# Stepwise mutation of a three-helix minibinder against a bacterial PAC domain-containing protein

## Starting design and how it sits

The target is a PAC domain-containing protein from bacteria, possibly one domain of a longer chain.

Target sequence: MNDHTTDDALMTQAVLDSIPDVIFYKDLDGVYRRGNKAWGELVGRPVATLLGKTDFELFPQDVATSFREQDLAMLRSRQSQRNDEWLDYPDGRRVLVETLKAPVFDRDGTLIGLVGVCRDITQRAG

The binder is a 63-residue minibinder made of three helices.

Starting design: MSEERLERRIDALERAVEAGSPDAPIELMQAYLAIEEGVPPRPLRERLRRVLRRLRERIRRRR

Predicted complex (target, then binder):
């Protein structure tokens, strides 16, 4: 497929994949629709295998429930949120991240989900 | 009129990139989703490509 929309999307995905921060988009139902390479590395699977899944399919039920409750609270408020948290990678590394979550709107201004970014802050260089 | 919103997304991304803001990846994802709604006009596409190159450069320097 060689239309301009596809080319722009491919270029944008390539830049997303060059960013070391974890980046993902979930729709209103909590379904992962987009994510970068760093997100796939955190979960331990290729990104393509994660799209269409929810946290309940990827994490223990108590963890997924907590994520869903936090996400719903943010979506109801329509306010971005920031928190620090520890992430456990599949290889056993623990990484302190700053997680930013923000509501996402379509071109008509309709809320369609949230975007999350996890930035490694283990070495606080300031 | 929906292209006005795309232009605002590119503006926000560019500002975030220039400021070195931690919000730049958020703005990039929002721009990504917006371009999937419809083909942007050529000037906006060219602008987006320049901003993407700047963002990649800034991320490397942040390291």
């Amino acid at each position: 497929m060689n239309d301009h929309t596809t080319d722009d999307a491919l270029m944008t995905q390539a830049v997303l994949d060059s960013i070391p921060d974890v980046i993902f988009y979930k729709d209103l139902d909590g379904v992962y629709r987009r994510g970068n390479k760093a997100w796939g590395e955190l979960v331990g699977r290729p990104v393509a295998t994660l799209l269409g899944k929810t946290d309940f399919e990827l994490f223990p039920q108590d963890v997924a429930t907590s994520f869903r409750e936090q996400d719903l609270a943010m979506l109801r408020s329509r306010q971005s949120q920031r928190n620090d948290e520890w992430l456990d990678y599949p290889d056993g590394r623990r990484v302190l991240v700053e997680t930013l979550k923000a509501p996402v709107f379509d071109r008509d201004g309709t809320l369609i989900g949230l975007v999350g970014v996890c930035r490694d802050i283990t070495q606080r260089a300031g | 009129m929906s292209e006005e919103r795309l232009e605002r997304r590119i503006d926000a991304l560019e500002r975030a990139v220039e400021a070195g803001s931690p919000d730049a990846p958020i703005e990039l994802m929002q721009a990504y989703l917006a371009i999937e709604e419809g083909v942007p006009p050529r000037p906006l596409r060219e602008r987006l490509r320049r901003v993407l190159r700047r963002l990649r450069e800034r991320i490397r320097r942040r390291r």

Every pose and ranking below was computed by structure prediction; none was measured.

In the starting model, helix 2 of the binder crossed the target's sheet. Its Ile26 and Met29 lay against nonpolar strand residues including Val115, Leu28 met target Thr12 and Leu16, and Tyr32 hydrogen-bonded to target Gln13. Glu36 formed a salt bridge with target Arg34. Helix 3 ran beside the target's N-terminal helix, with Arg49 paired to Asp8 and Leu52 against Met11, Thr12 and Val15. On helix 1, the Arg5 side chain hydrogen-bonded to the backbone of target Arg107.

Each round mutated the baseline, the best design so far. Mutations were carried forward only when the result ranked better.

## Round 1: Arg5Lys/Ile26Leu/Glu36Phe

Arg5 held the backbone of target Arg107, Ile26 filled a nonpolar patch of Leu100, Ala102, Val115 and Val117, and Glu36 paired with target Arg34. The triple mutant ranked far worse than the baseline, and no reliable pose was obtained. Phe36 carries no charge to offer Arg34, which may have contributed.

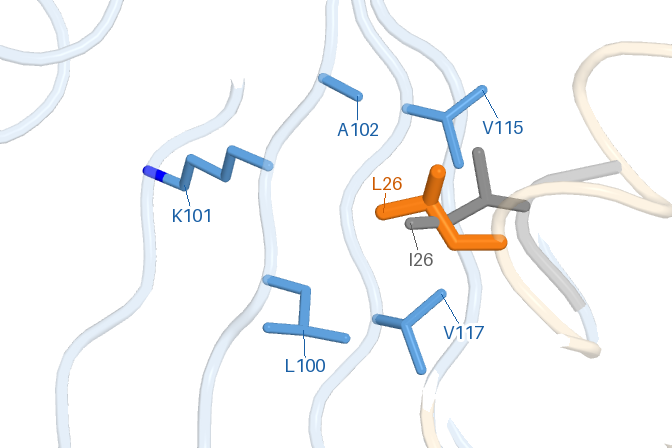
Ile26Leu in close-up, with the old side chain in gray, the new one in orange and target residues Leu100, Lys101, Ala102, Val115 and Val117 in blue. The close-ups each come from a single predicted structure, whose polar contacts are dashed; the text counts only contacts that most of the models share.

## Round 2: Leu33Ile/Glu36Leu/Leu48Met

Leu33 rested on target Tyr25, Glu36 paired with Arg34, and Leu48, on helix 3, only grazed Thr12. The calculation strongly disfavored this combination, again without a pose that could be trusted. Loss of the negative charge facing Arg34 is a plausible cause, though the three changes were not separated.

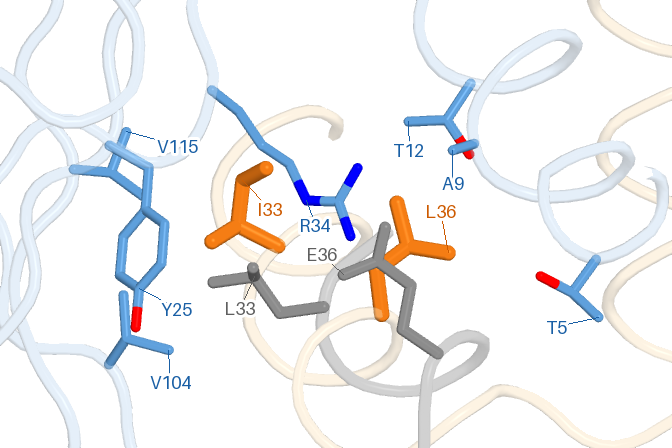
Leu33Ile and Glu36Leu near target residues Thr5, Ala9, Thr12, Tyr25, Arg34, Val104 and Val115.

## Round 3: Ser2Gln/Leu28Lys/Glu36Leu

Ser2 made slight contact with target Arg107, Leu28 sat against Thr12 and Leu16, and Glu36 bridged to Arg34. The mutations were predicted to destabilize the complex severely, and the binder could not be placed with confidence. Lys28 would bring a charge to a largely nonpolar contact, a likely penalty.

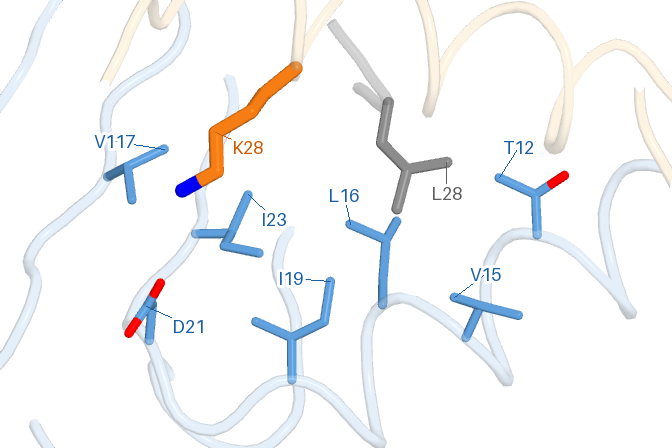
Leu28Lys laid onto the earlier design's pose, near target residues Thr12, Val15, Leu16, Ile19, Asp21, Ile23 and Val117.

## Round 4: Tyr32Trp/Gly38Glu/Pro40Arg

Tyr32 touched target Ala9, Thr12, Leu16 and Arg34 and hydrogen-bonded to Gln13. Gly38 and Pro40, in the loop after helix 2, had only marginal contacts, with Thr5 and Arg107 and with Asp8 respectively. The variant ranked worse, and its pose was uncertain. Trp lacks the Tyr hydroxyl, so a weakened link to Gln13 is one possible reason.

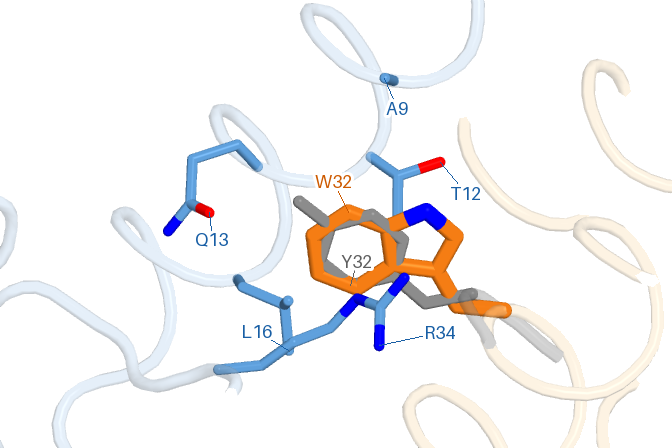
Tyr32Trp beside target residues Ala9, Thr12, Gln13, Leu16 and Arg34.

## Round 5: Leu28Arg/Glu37Gln

Leu28 covered target Thr12 and Leu16. Glu37, at the end of helix 2, lay on Asp106 and Arg107, its side chain hydrogen-bonded to the Arg107 backbone. The modelled interaction became much weaker, with no dependable pose to inspect. A charged Arg in place of a nonpolar Leu probably suits this contact poorly, but the effect of Gln37 cannot be told apart.

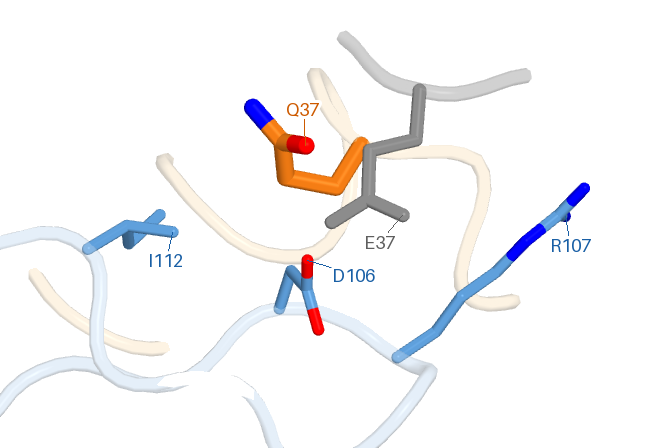
Glu37Gln near target residues Asp106, Arg107 and Ile112.

## Round 6: Ala34Met

Ala34, on helix 2, had no steady contact with the target. This single mutation ranked better and became the new baseline. Met34 lay on target Asp106 and Arg107, and its backbone hydrogen-bonded to Arg107. Arg5 also reached Gly109, and Ile59 reached Ser18. The larger side chain probably helped by covering surface that Ala left open.

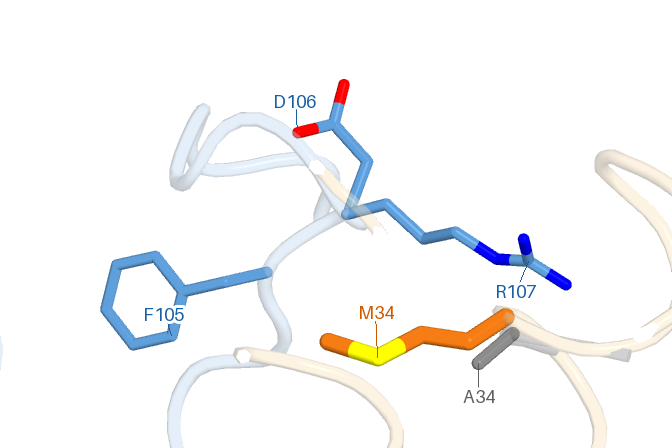
Ala34Met next to target residues Phe105, Asp106 and Arg107.

## Round 7: Pro40Tyr/Ile59Val

Pro40 brushed target Arg107, while Ile59, on helix 3, packed against Ser18 and Ile19. The pair was disfavored by the calculation. Val59 kept both contacts and Tyr40 made none that lasted. Met1 and Val39 moved onto Arg107, but Ser2 and Arg5 left it, and the Arg5 hydrogen bond went with them. That loss may explain the ranking, although neither mutation can be blamed alone.

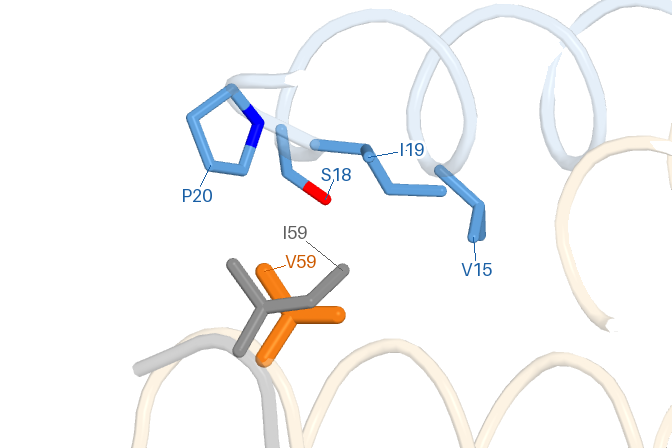
Ile59Val near target residues Val15, Ser18, Ile19 and Pro20.

## Round 8: Met34Trp/Arg53Val/Ile59His

Met34 covered target Asp106 and Arg107, Arg53 skimmed Met11, and Ile59 sat on Ser18 and Ile19. Together the changes ranked worse. Trp34 retained Met34's contacts and added a side-chain hydrogen bond to the Phe105 backbone, Val53 settled on Met11, and His59 also reached Pro20. Arg5, however, lost Asp108 and Gly109, and Ile26 lost Val115. The more polar His beside Ile19 may have cost something; the local gains do not explain the result.

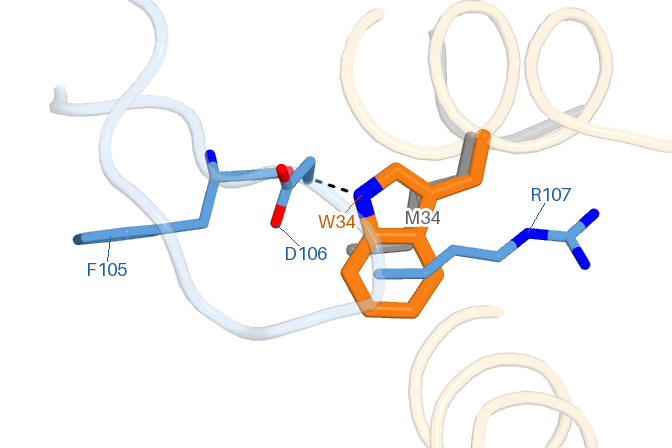
Met34Trp over target residues Phe105, Asp106 and Arg107.

## Round 9: Met34Asp/Leu48Asn/Leu52Met

Met34 lay on target Asp106 and Arg107, Leu48 scarcely met Thr12, and Leu52, on helix 3, packed against Met11, Thr12 and Val15. This set was predicted to destabilize the complex strongly, and the model settled on no trustworthy pose. An acidic residue near target Asp106 could be repelled, a possible contributor.

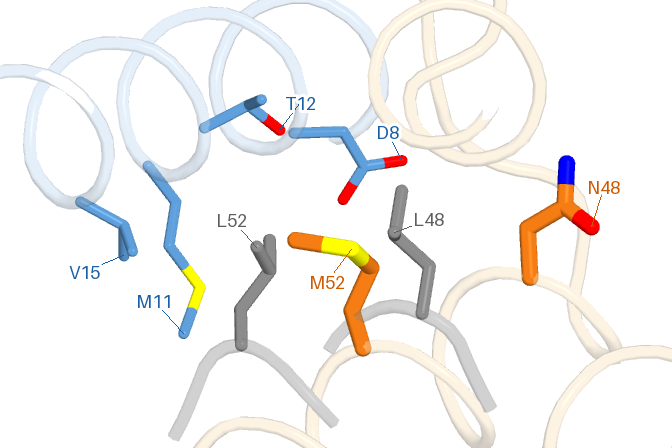
Leu52Met and Leu48Asn laid onto the earlier design's pose, near target residues Asp8, Met11, Thr12 and Val15.

## Round 10: Ile26Ala/Gln30Lys

Ile26 filled the patch of target Leu100, Ala102, Val115 and Val117, and Gln30, one turn along helix 2, lay on Val104. The modelled interaction grew stronger, and both mutations entered the baseline. Ala26 kept only faint contact with the patch, while Lys30 moved onto Val115. Elsewhere, binder Asp23 formed a salt bridge with target Arg82, and Pro25 reached Ile19. These contacts do not clearly explain the gain, and the two mutations were not tested apart.

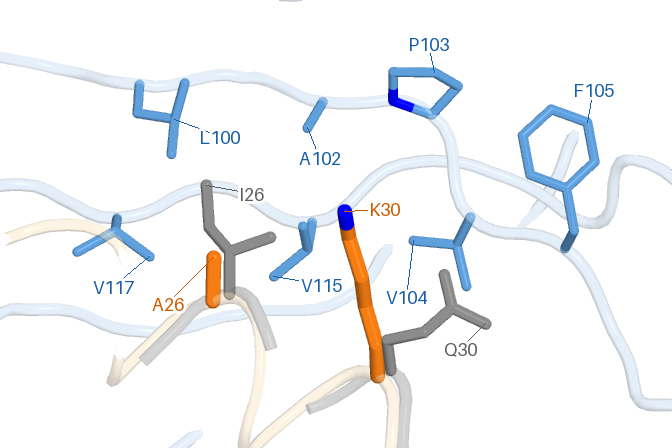
Ile26Ala and Gln30Lys near target residues Leu100, Ala102, Pro103, Val104, Phe105, Val115 and Val117.

## Round 11: Asp23Thr

Asp23, at the start of helix 2, held the salt bridge with target Arg82. Replacing it left the ranking essentially unchanged, so Asp23 stayed. Thr23 gave up the charge pair and rested on Leu100 instead. The new contact may have offset the lost one.

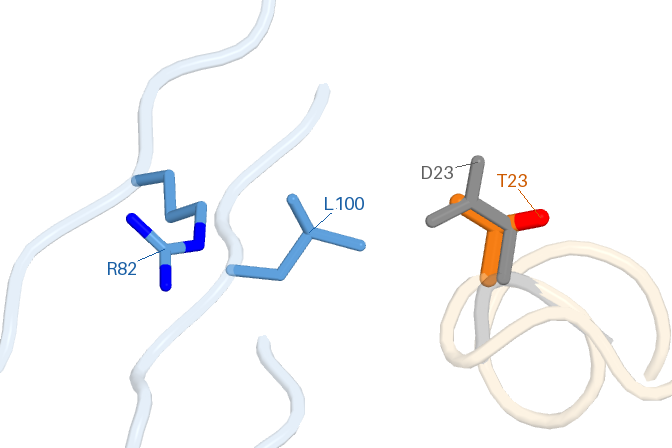
Asp23Thr between target residues Arg82 and Leu100.

## Round 12: Glu37Asp/Leu52His

Glu37 touched target Asp106 and Arg107 and hydrogen-bonded to the Arg107 backbone, despite the like charge of Asp106. Leu52 packed on Met11, Thr12 and Val15. The double mutant ranked far worse, and the pose shifted. Asp37 stayed near Asp106 but lost its hold on Arg107, as did Arg5, and His52 made no steady contact. The shorter acid and the more polar His both plausibly fit less well.

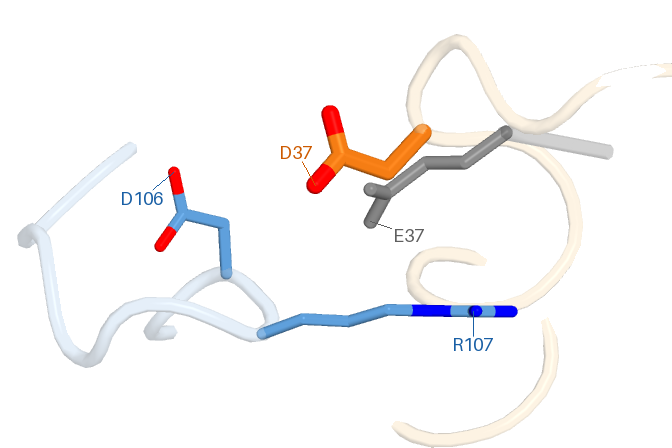
Glu37Asp near target residues Asp106 and Arg107.

## Round 13: Ala26Leu/Met34Val/Leu55Ile

Ala26 lightly touched target Leu100, Val115 and Val117, Met34 covered Asp106 and Arg107, and Leu55, on helix 3, met Val15. The calculation disfavored the trio by a wide margin. Leu26 refilled the nonpolar patch and Ile55 kept Val15, but Val34 no longer covered Asp106, though its backbone still bonded to Arg107. The smaller Val may account for part of the loss; the regained packing at position 26 did not rescue the design.

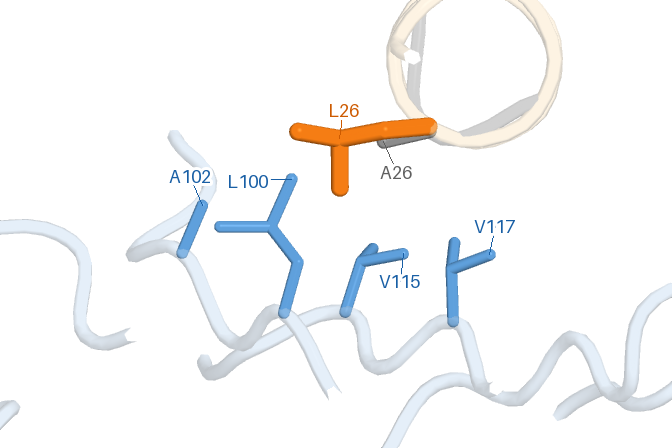
Ala26Leu against target residues Leu100, Ala102, Val115 and Val117.

## Round 14: Leu6Trp/Pro22Glu/Arg56Ile

Leu6, on helix 1, grazed target Arg107, Pro22 packed on Arg119, and Arg56 scarcely met Val15. The modelled interaction weakened greatly. Glu22 gained a salt bridge with Arg119 but also neared the like-charged Glu98, and Ile56 packed on Val15. Trp6 found no steady contact, and Arg5 lost its hydrogen bond to the Arg107 backbone. That lost anchor is a plausible cause, whichever mutation was responsible.

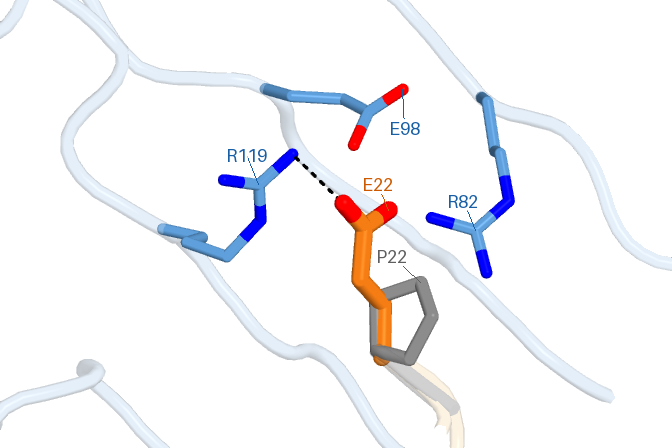
Pro22Glu near target residues Arg82, Glu98 and Arg119.

## Round 15: Arg5Gln/Tyr32Trp/Leu52Ala

Arg5 bonded to the Arg107 backbone and touched Asp108 and Gly109, Tyr32 bonded to Gln13, and Leu52 covered Met11, Thr12 and Val15. This combination ranked far worse. Gln5 kept only packing on Arg107, Trp32 kept its neighbors but not the hydrogen bond, and Ala52 retained Val15 alone. Less polar bonding and a smaller nonpolar side chain together offer a reasonable explanation.

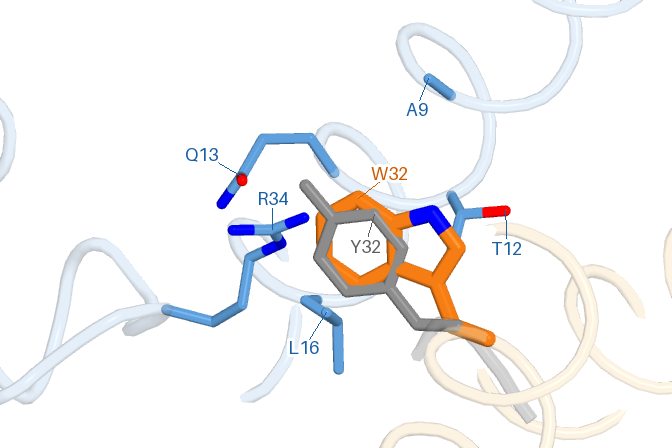
Tyr32Trp with target residues Ala9, Thr12, Gln13, Leu16 and Arg34.

## Round 16: Pro25Leu/Glu37Asp

Pro25 packed on target Ile19, Ile23 and Val117, and Glu37 bonded to the Arg107 backbone. The change was predicted to be strongly destabilizing. Leu25 kept its contacts and added Asp21, while Asp37 formed a salt bridge with Arg107 but lost the backbone hydrogen bond and Asp106. Asp is shorter than Glu, which may matter here, yet the contacts explain so large a drop only partly.

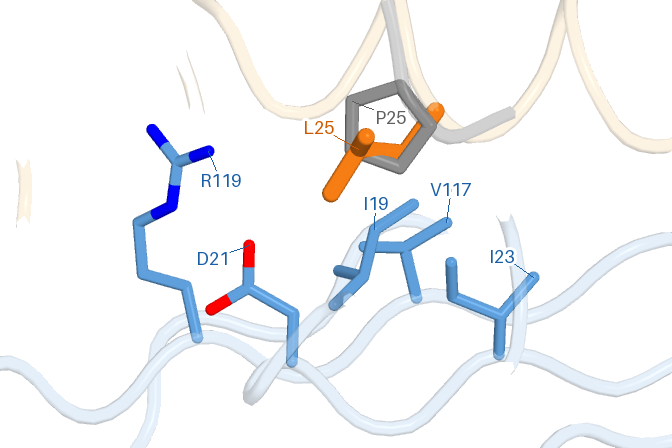
Pro25Leu near target residues Ile19, Asp21, Ile23, Val117 and Arg119.

## Round 17: Ser2Pro/Leu55Tyr/Arg56Gln

Ser2 packed on target Arg107, Leu55 on Val15, and Arg56 barely reached Val15. The triple mutant ranked better, and all three mutations joined the baseline. Pro2 kept Arg107, Tyr55 spanned Val15 and Ile19, and Gln56 now packed on Val15. Broader coverage by the large aromatic ring is a likely contributor, though the three were never separated.

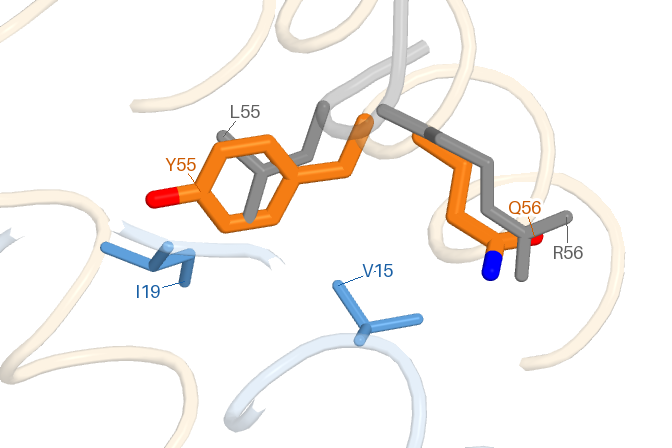
Leu55Tyr and Arg56Gln against target residues Val15 and Ile19.

## Round 18: Tyr32Glu/Glu37Tyr

Tyr32 touched target Ala9, Thr12, Gln13, Leu16 and Arg34, with a hydrogen bond to Gln13; Glu37 held the Arg107 backbone. The variant ranked worse. Glu32 bonded to Thr12 but lost its other neighbors, and Tyr37 hardly met Arg107. Swapping an aromatic ring for a charged side chain probably sacrificed packing at position 32.

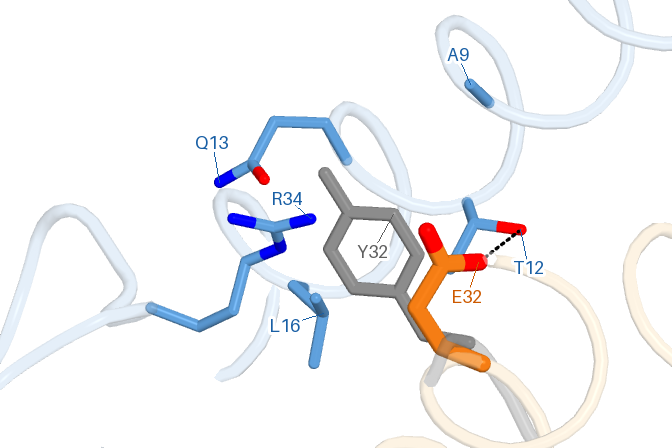
Tyr32Glu among target residues Ala9, Thr12, Gln13, Leu16 and Arg34.

## Round 19: Met1Gly

Met1, at the binder's N-terminus, only brushed target Arg107. Its replacement made no real difference to the ranking, and Met1 was kept. Gly1 had the same marginal contact, consistent with a position that contributes little.

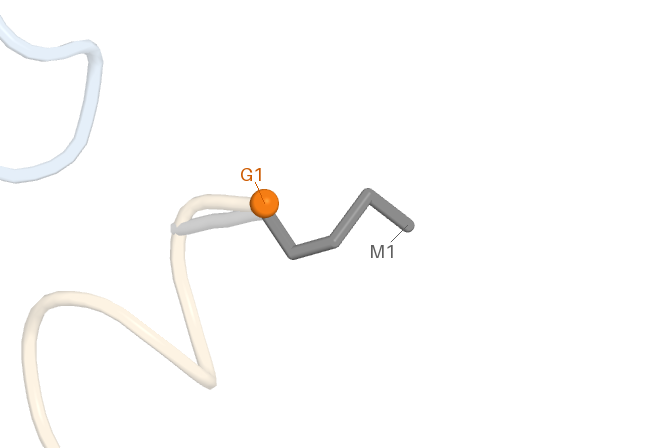
Met1Gly, with no target residue close enough to be drawn.

## Final design

The best design was the round 17 baseline, carrying Ser2Pro, Ile26Ala, Gln30Lys, Ala34Met, Leu55Tyr and Arg56Gln. It ranked far better than the start, with a confidently predicted interface.

Final design: MPEERLERRIDALERAVEAGSPDAPAELMKAYLMIEEGVPPRPLRERLRRVLRRYQERIRRRR

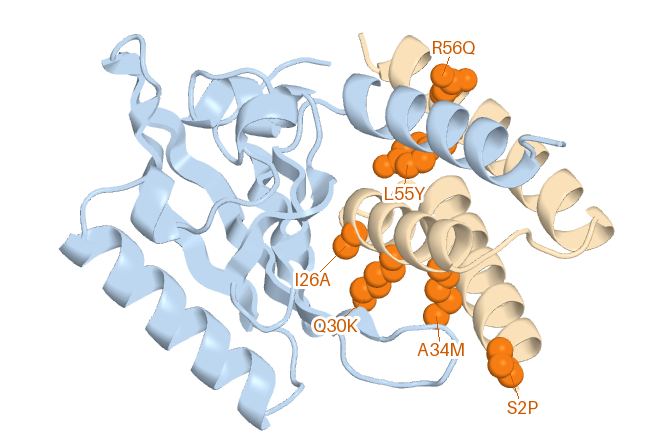
The whole final complex, with the target in pale blue, the binder in pale orange and the side chains that differ from the start as orange spheres.

## What this target wants from a binder

The predictions favor a helix 2 that is nonpolar at its center and polar near its end. Leu28 suits the contact with target Thr12 and Leu16, where Lys and Arg appeared only in losing designs. Tyr32 combines packing with a hydrogen bond to Gln13; neither Trp nor Glu matched it. Glu36 supplies a negative charge for Arg34, and nonpolar replacements always accompanied large losses. These mutations came in combinations, so their individual costs remain uncertain.

Around target Arg107, the predictions favor Met34, the one improvement isolated by a single mutation, over Trp, Asp or Val. They also favor keeping Arg5 and Glu37, whose side chains hold the Arg107 backbone. Asp at position 37 failed twice, even when it gained a salt bridge.

On helix 3, a nonpolar Leu52 and a broad Tyr55 suit the surface around Met11, Val15 and Ile19, with Tyr55 credited only alongside Pro2 and Gln56. At position 26, more packing was not better: Ala succeeded together with Lys30, and a return to Leu came with a loss. Positions 1 and 23 look tolerant, so the salt bridge to Arg82 seems dispensable.

The designs to avoid, by these predictions, put charge against the nonpolar surface, shorten the side chains that hold Arg107, or trade away an established anchor for a new contact elsewhere.